# Reading a minibinder interface, one substitution at a time

One glutamine stands out at this site, with side chains from neighbouring binder helices converging on it. It belongs to our target, a Betaproteobacteria protein annotated as an excisionase-family DNA binding domain. Every structure and outcome here is a model's prediction, with no experiment behind it.

Target sequence: MKSITSEMEYLSTRQSAKILQVSLGTVQKMVELGELIAWKTRGGHRRILASSLEQQLQRRKRAMRQKTTQNCIAMGIFRRSENSEELLQSIQDWQLKVEMEVAVDSLEGLMKTVSIAPDLIFLDALIPPVEQVHIIHYLSKNKDTQRIPILVDEGFIKLHPGVVTLADENNGNRPQLTECIKKELENGLIDLNPLIIGYPATNPDLDTNLQGSRLELLEPLFIEALARKCA

Starting binder: SELEKYLELIKKSGSKKGIYALMTLFFEIKNSKKLSKKLKKKADELIEIAQAMLEKGITPKGAEEFLEKVEKLLKEVEKEEQ

Structure prediction before any mutation:
């Protein structure tokens, strides 16, 4: 059995100061403010939980990124890594400067979205619909991510209007009554979530081998998402 | 109108929202099948200027020069659409 220190992975105040590149006094202040989680040993020395230090490093990376780059940051959540390759290549040719992070797992995508705080999210149409509903619902409820626009397949939006309407506090407990929601949208009784933007994942007039043509349509949609986020 | 709102947001605060909204319009002009090559080229140039402003920050002088070019482009688009 590993020692409690090894399994919990604690750091000394001095180690934490070195990793964070701050003074010992700053580390002590961070502990006092609850930004770092710490434990005292029998000898009176503080042990700092390594995971809380990792969270501070991730917050610093986000702040530094905002300080050193003006380009938009996109989070792409894909079914498989291969599904991201054509979009990544297309982005290199865009006039819009975009840095896109890729996740090939829904859990990874959700975690990265919280830590990176992207300017927009691209949701791969090939992700199973149940997972797409979960991702959208989670992001729309989370205070840290609810203002981030999400690009979603138009076909998915048509089949799942309940996740793309404006949510209230208890929307997650509401039964999915697709036909009623469609009628309410058509009659102006409820509104689409302005942060959900549909994209054409397939074009019936084009062979799948021409996906590059459909990907050209995404640049204006990314720009529209960014316009909606900055509100 | 919404266009005037975006112009005011850019002038007032150097709003990135206004710049992105105008870029959407420039892409509509650039991709139009009805507008002249001259206007499409001007729209393409304005997209490049808008992206540069997003990267380097928005100054009041830069915003004013940009908006003058935008207004000129939109007047020319109206003439061709008559």
């Amino acid at each position: 059995m590993k020692s409690i220190t090894s399994e919990m992975e604690y750091l000394s105040t001095r180690q934490s100061a070195k990793i964070l590149q701050v003074s010992l006094g700053t580390v002590q202040k961070m502990v006092e403010l609850g930004e770092l989680i710490a434990w005292k040993t029998r000898g009176g020395h503080r042990r700092i939980l390594a995971s809380s230090l990792e969270q501070q490093l991730q917050r610093r990376k986000r702040a530094m990124r905002q300080k050193t780059t003006q380009n938009c940051i996109a989070m792409g959540i894909f079914r498989r890594s291969e599904n991201s390759e054509e979009l990544l290549q297309s982005i290199q040719d865009w006039q819009l400067k975009v840095e896109m992070e890729v996740a090939v797992d829904s859990l990874e995508g959700l975690m990265k979205t919280v830590s990176i705080a992207p300017d927009l999210i691209f949701l791969d149409a090939l992700i199973p619909p149940v997972e797409q509903v979960h991702i959208i619902h989670y992001l729309s409820k989370n205070k840290d991510t609810q203002r981030i626009p999400i690009l979603v397949d138009e076909g998915f939006i048509k089949l799942h209007p309940g996740v793309v309407t404006l949510a209230d506090e208890n929307n997650g407990n509401r039964p999915q009554l697709t036909e009623c929601i469609k009628k309410e949208l058509e009659n102006g009784l409820i509104d689409l979530n302005p942060l959900i933007i549909g994209y054409p994942a397939t074009n019936p007039d084009l062979d799948t081998n021409l996906q590059g043509s459909r990907l050209e349509l995404l640049e204006p949609l990314f720009i529209e998402a960014l316009a909606r986020k900055c509100a | 109108s919404e266009l005037e709102k975006y112009l005011e947001l850019i002038k007032k605060s150097g709003s990135k929202k206004g710049i992105y909204a105008l870029m959407t319009l420039f892409f509509e002009i650039k991709n139009s099948k009805k507008l002249s090559k001259k206007l499409k080229k001007k729209a393409d140039e304005l997209i490049e200027i808008a992206q540069a402003m997003l990267e380097k920050g928005i100054t009041p002088k830069g915003a004013e020069e940009f908006l003058e070019k935008v207004e000129k482009l939109l007047k020319e688009v109206e003439k061709e659409e008559q």

That glutamine is the target's Gln95. Binder helix 3 runs past it and Lys97, while helix 2 lies along the target's last helix. Substitutions are always in the binder, and each step is built on and compared with the best design so far, called the reference.

## The start of helix 2 and the face of helix 3

Q: Step 1 is K16Y/K17M. Lys16 grazes the target's Gln70 and Cys230, and Lys17 rests on its Ala227, Cys230 and Ala231. Is affinity likely to rise or fall?

A: It is predicted to fall sharply, and the binder cannot be placed reliably. One or both lysines may matter, so the starting design remains the reference.

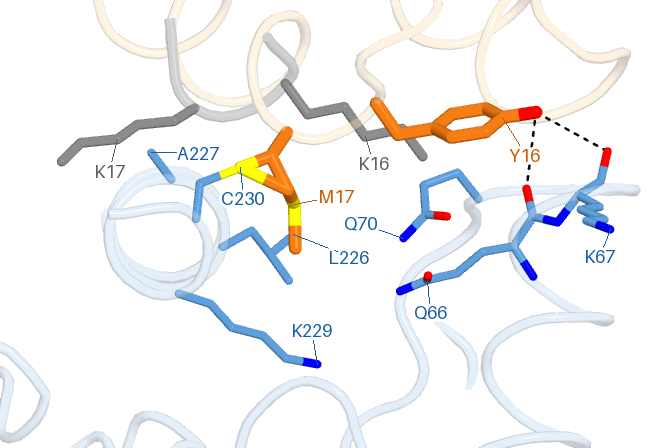
K16Y/K17M near the target's Gln70, Ala227 and Cys230, with old side chains gray, new ones orange and target residues blue. Here and below, any dashes link polar atoms that lie close in one sampled model; the description keeps to bonds found in a majority of the models.

Q: Step 2, K16R/E48D, changes the loosely engaged Lys16 and also Glu48, which hydrogen-bonds to target Gln95. Is this an improvement or a regression?

A: A predicted improvement, and both substitutions carry forward. Arg16 hydrogen-bonds to the backbone of target Gln70, while Asp48 keeps the Gln95 bond. Arginine's long reach and multiple donors plausibly help, though the shorter acid may contribute too.

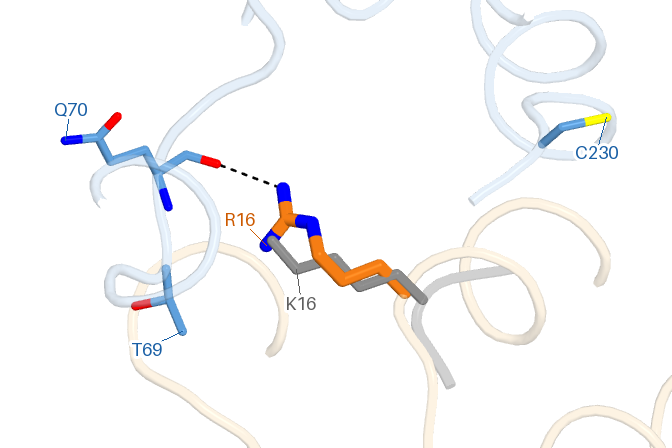
K16R beside the target's Thr69, Gln70 and Cys230.

Q: In step 3, K17E/D48Q replaces Lys17, which lies against target Ala227, and Asp48, a partner of Gln95. Would you regret ordering it?

A: Probably, as predicted binding gets far worse. Glu17 sits against target Cys230, and Gln48 hardly meets Gln95. The lost hydrogen bond may hurt, as may negative charge near the carbonyls ending the target helix.

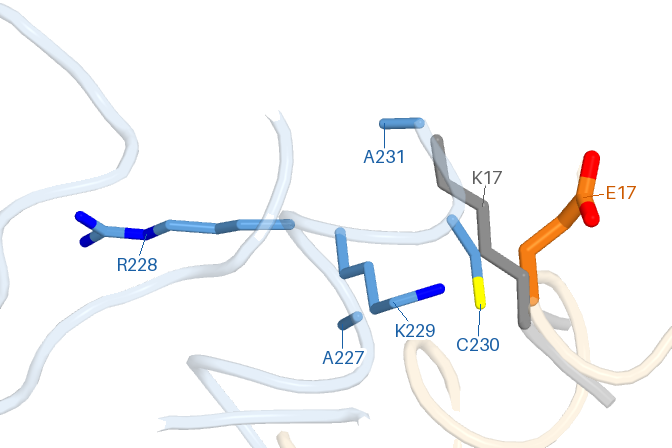
K17E beside the target stretch from Ala227 to Ala231.

Q: Step 4 is R16V/Q51N. Arg16 bonds to the target's Gln70 backbone, while Gln51 lies against its Leu96 and Lys97 and bonds to the Lys97 backbone. Should affinity grow or shrink?

A: Expect a large loss, with no dependable binding arrangement. Valine cannot make arginine's side-chain bond, and asparagine may be too short to reach Lys97.

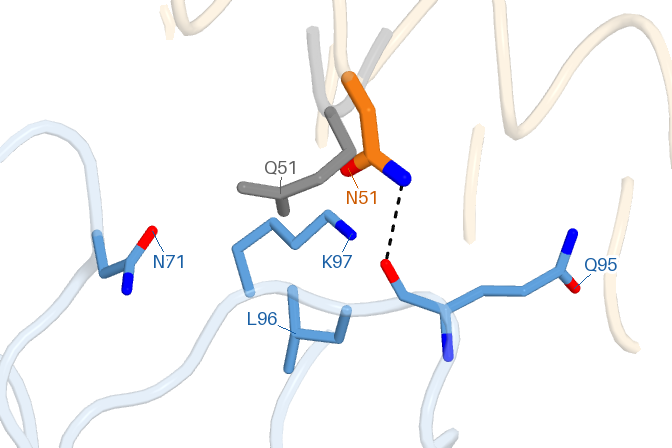
Q51N near the target's Gln95, Leu96 and Lys97.

Q: Step 5, R16Y/Q51R/L54A, changes the same backbone-bonding residues plus Leu54, which brushes target Thr69 and Gln70. Does it advance on the reference or fall behind?

A: It falls far behind in the prediction, and its placement is uncertain. Larger replacements also fare badly, suggesting that one or both backbone bonds need a particular geometry.

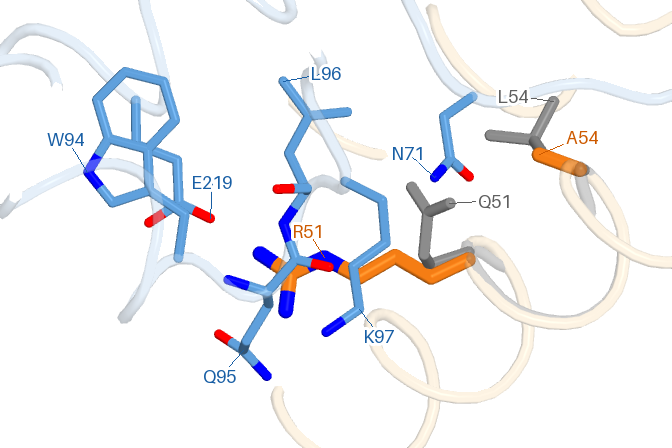
Q51R/L54A overlaid on the reference pose, near target Asn71, Leu96 and Lys97.

## The middle of helix 2

Q: Step 6 is F27W/K30I. Phe27 covers the target's Glu219, Pro220 and Ile223, and Lys30 hydrogen-bonds to its Gln95. Is this an order you would regret?

A: Probably, since computed binding is much poorer and no clear complex emerges. Tryptophan may crowd the patch, and isoleucine's side chain cannot bond to Gln95.

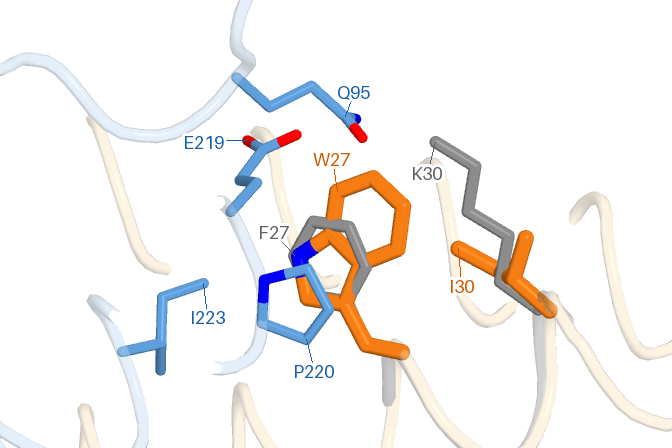
F27W/K30I overlaid on the reference pose, with target Gln95, Glu219, Pro220 and Ile223.

Q: In step 7, M23W/I47T replaces Met23, which touches target Ile223, and Ile47, which leans on target Gln95. Is a gain or a loss more likely?

A: A large loss is predicted, and the binder finds no convincing seat. The rigid indole may fit poorly, while threonine offers less nonpolar surface than isoleucine.

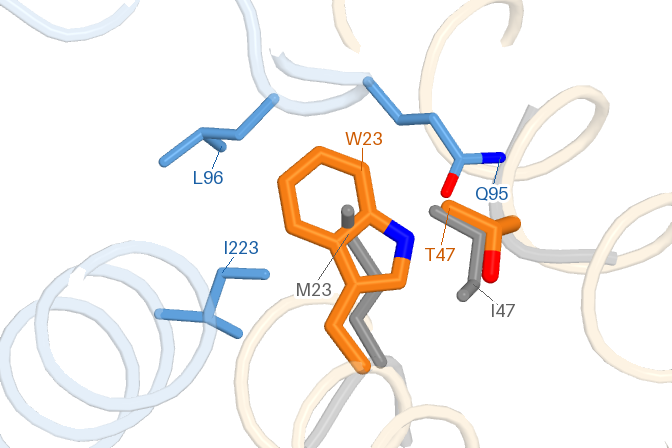
M23W/I47T overlaid on the reference pose, with target Gln95, Leu96 and Ile223.

Q: Step 8, F27W/K30M, again replaces Phe27 on the target's Pro220 patch and Lys30 at its Gln95. Is it better or worse than the reference?

A: Far worse in the model, again without a trustworthy placement. Steps 6 and 8 share both the tryptophan and the missing donor at position 30, so either could be responsible.

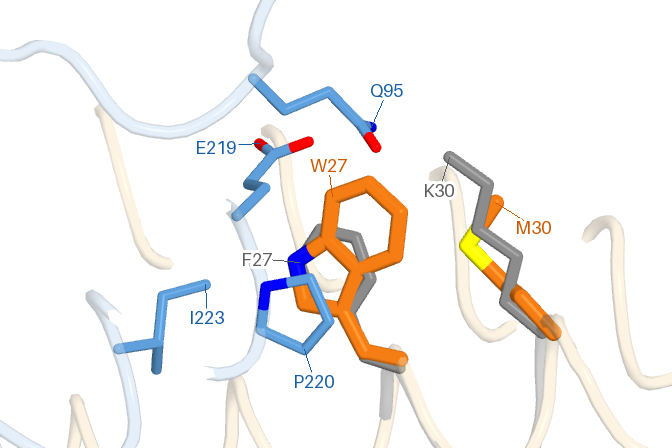
F27W/K30M overlaid on the reference pose, with target Gln95, Glu219, Pro220 and Ile223.

Q: Step 9 is A21V/F27M/L35A. Ala21 just reaches target Ala227, Phe27 covers the Pro220 patch, and the binder's loop residue Leu35 makes no lasting contact. Would ordering it bring regret?

A: No, predicted binding improves, and this becomes the reference. Val21 settles against Ala227, Met27 keeps phenylalanine's partners, and Ala35 stays uninvolved. Binder Lys17 trades packing for hydrogen bonds to the target's Ala227 and Lys229 backbones, while binder Tyr20 loses contact with Ile223. Helix 2 may sit more favorably, but no single substitution can take the credit.

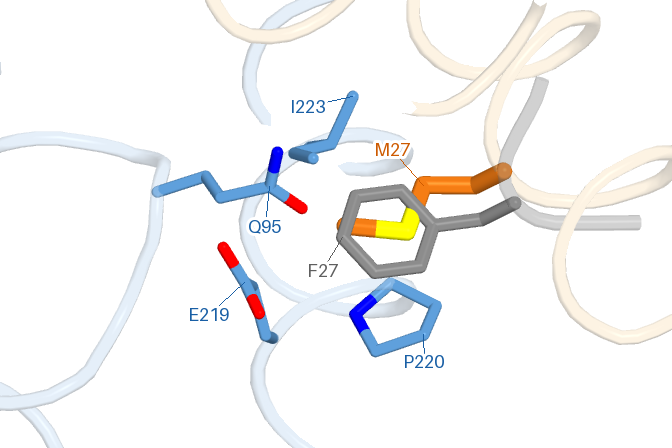
F27M beside the target's Glu219, Pro220 and Ile223.

## Around the target's tail, Gln70 and Lys97

Q: Step 10 is K17F/L54N/E55T. Lys17 bonds to the backbone near the target's tail, Leu54 skims its Gln70, and Glu55 lightly meets its Gln70, Asn71 and Lys97. Which way should affinity move?

A: Steeply down, by prediction. Phe17 contacts target Leu226, Lys229 and Cys230, Asn54 has no steady partner, and Thr55's backbone bonds to target Thr69. These additions apparently cannot repay the loss of Lys17's bonds and an Arg16 bond to Gln70.

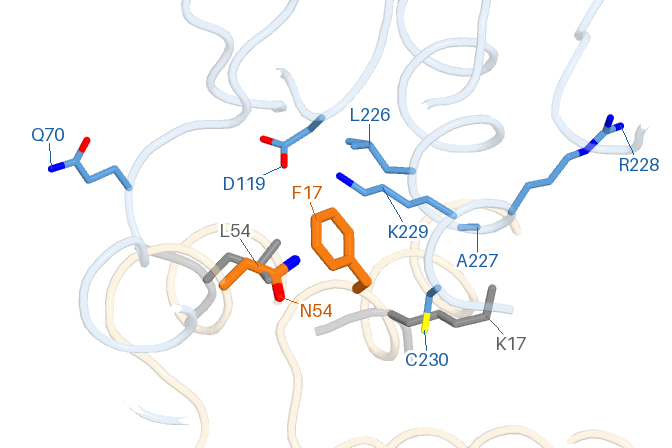
K17F/L54N with the target's Gln70, Leu226, Lys229 and Cys230.

Q: Step 11, Q51D/L54M/G57E, changes Gln51 at the target's Lys97 backbone, plus Leu54 and Gly57, both on the fringe of its Gln70. Is it progress or a setback?

A: A large predicted setback, with the complex left unresolved. Aspartate is shorter than glutamine and lacks its amide donor, which may explain part of this.

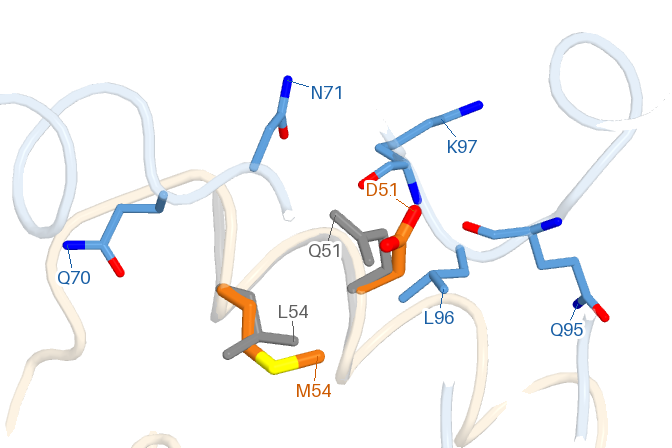
Q51D/L54M overlaid on the reference pose, near target Gln70, Leu96 and Lys97.

Q: In step 12, K17T/E55D replaces Lys17, bonded to target Ala227 and Lys229, and Glu55, loosely touching target Lys97 and its surroundings. Would you be sorry to order it?

A: Probably, because modelled binding gets worse. Asp55 gains a salt bridge to Lys97, but Thr17 merely rests on target Cys230. The lost backbone bonds seem to outweigh the new charge pair.

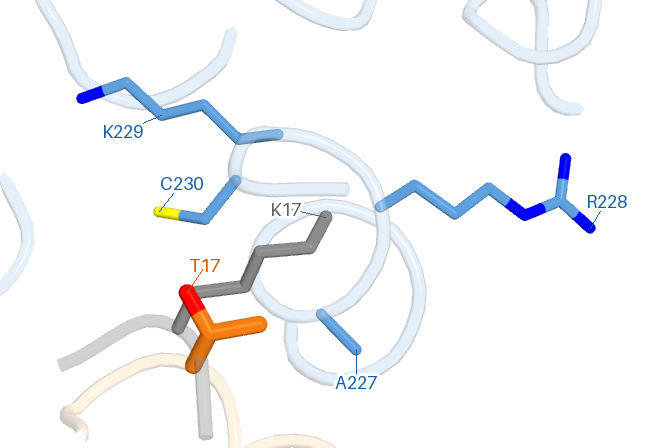
K17T beside the target's Ala227, Lys229 and Cys230.

Q: Step 13 is R16K/K30R/I47L. Arg16 bonds to target Gln70, while Lys30 bonds to target Gln95 and Ile47 lies against it. Is affinity likely to climb or drop?

A: A large drop is expected. Arg30 and Leu47 keep their Gln95 contacts, and Arg30 adds a salt bridge to target Glu219. Yet Lys16 scarcely reaches Gln70, and binder Lys17 exchanges its backbone bonds for packing. Preserving charge apparently does not preserve hydrogen-bond geometry.

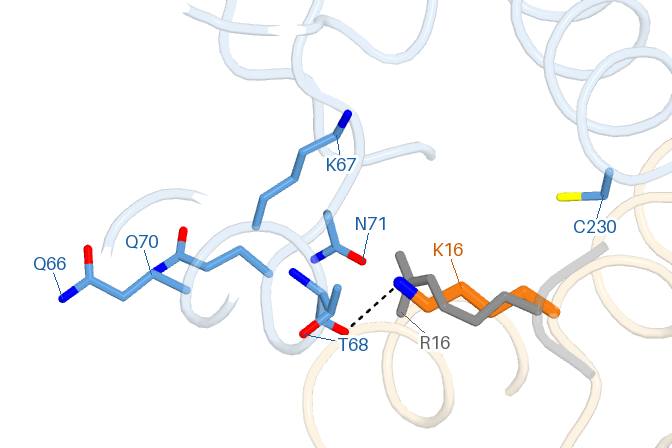
R16K near the target's Gln70, Asn71 and Cys230.

Q: Step 14, K17L/M27A/E55P, changes Lys17 at the target's tail, Met27 on its Pro220 patch and the lightly engaged Glu55. Is that an improvement or a regression?

A: A severe predicted regression, with no credible docking. Leucine lacks a side-chain donor, alanine covers little surface, and proline may distort helix 3. Any of these could contribute.

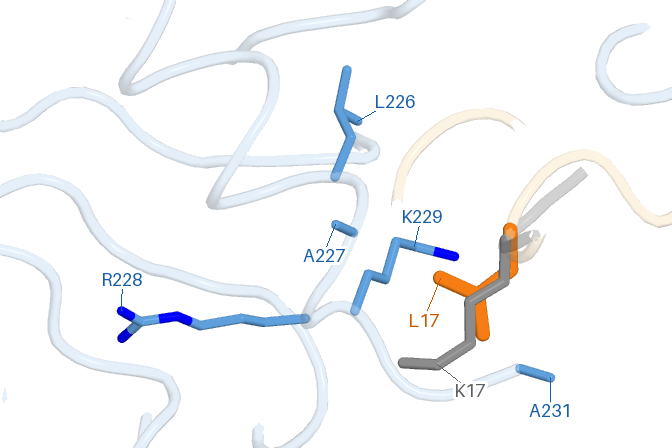
K17L overlaid on the reference pose, near target Leu226, Ala227 and Lys229.

Q: Step 15 is Q51E/E55Y. Gln51 bonds to the target's Lys97 backbone, and Glu55 hovers by its Gln70, Asn71 and Lys97. Would you regret this purchase?

A: Probably, as predicted binding is far weaker and the orientation unclear. Glutamate keeps glutamine's length but loses its donor, hinting that the amide matters, though tyrosine may share the blame.

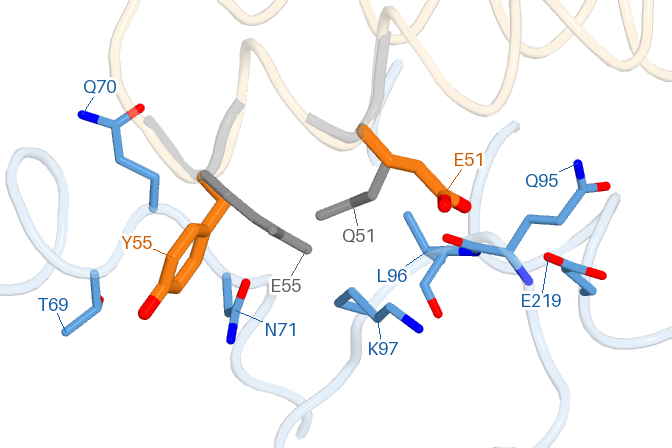
Q51E/E55Y overlaid on the reference pose, with target Gln70, Asn71, Leu96 and Lys97.

Q: In step 16, K17M/M27F/E55Y replaces the backbone-bonding Lys17, Met27 on the target's Pro220 patch, and Glu55 near its Asn71. Does affinity stand to gain or lose?

A: It is predicted to lose heavily. Met17 touches target Cys230 and Ala231, Phe27 covers the usual patch, and Tyr55 lies along target Thr69 to Asn71. The backbone bonds made by Lys17 and Arg16 are gone, and extra packing again seems a poor exchange.

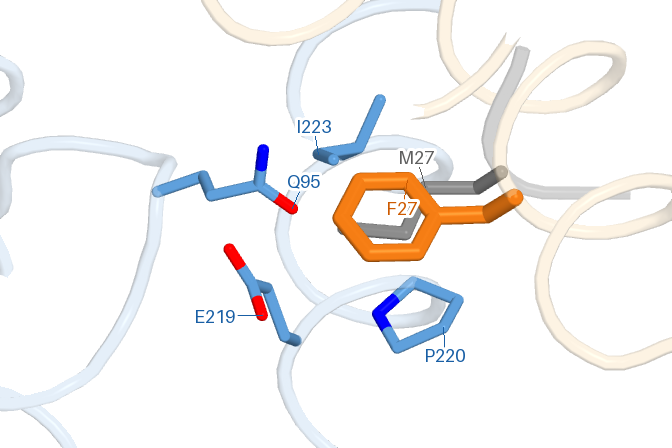
M27F beside the target's Glu219, Pro220 and Ile223.

## The whole interface

The best design is the step 9 reference, carrying K16R/A21V/F27M/L35A/E48D. It is predicted to be far better than the start, and its interface is modelled with confidence.

Final binder: SELEKYLELIKKSGSRKGIYVLMTLFMEIKNSKKASKKLKKKADELIDIAQAMLEKGITPKGAEEFLEKVEKLLKEVEKEEQ

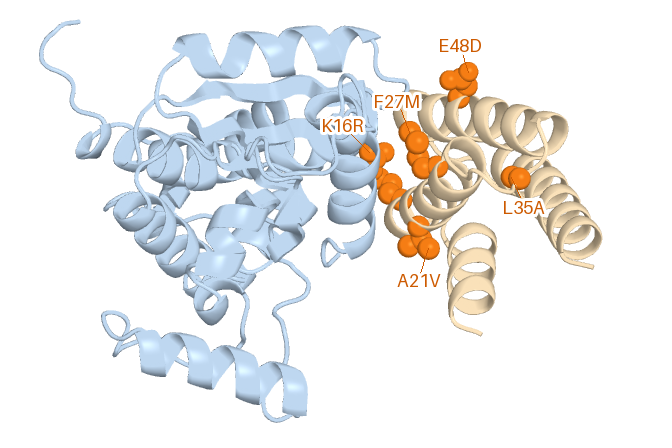
The final complex, with the target pale blue, the binder pale orange and side chains that differ from the start as orange spheres.

Since substitutions always come in groups here, each position's role is an inference. The predictions favor long hydrogen-bond donors that reach the target's backbone: Arg16 to Gln70, Lys17 to Ala227 and Lys229, and Gln51 to Lys97. Around target Gln95, they favor keeping the binder's polar Lys30, Asp44 and Asp48, with nonpolar Ile47 alongside.

Along the target helix from Glu219 to Ala227, the favored binder face is largely nonpolar, made of Tyr20, Val21, Met23, Thr24 and Met27. The predictions argue against tryptophan at positions 23 and 27, against replacing Lys17 or Gln51, and against giving up backbone hydrogen bonds for more packing or a new salt bridge.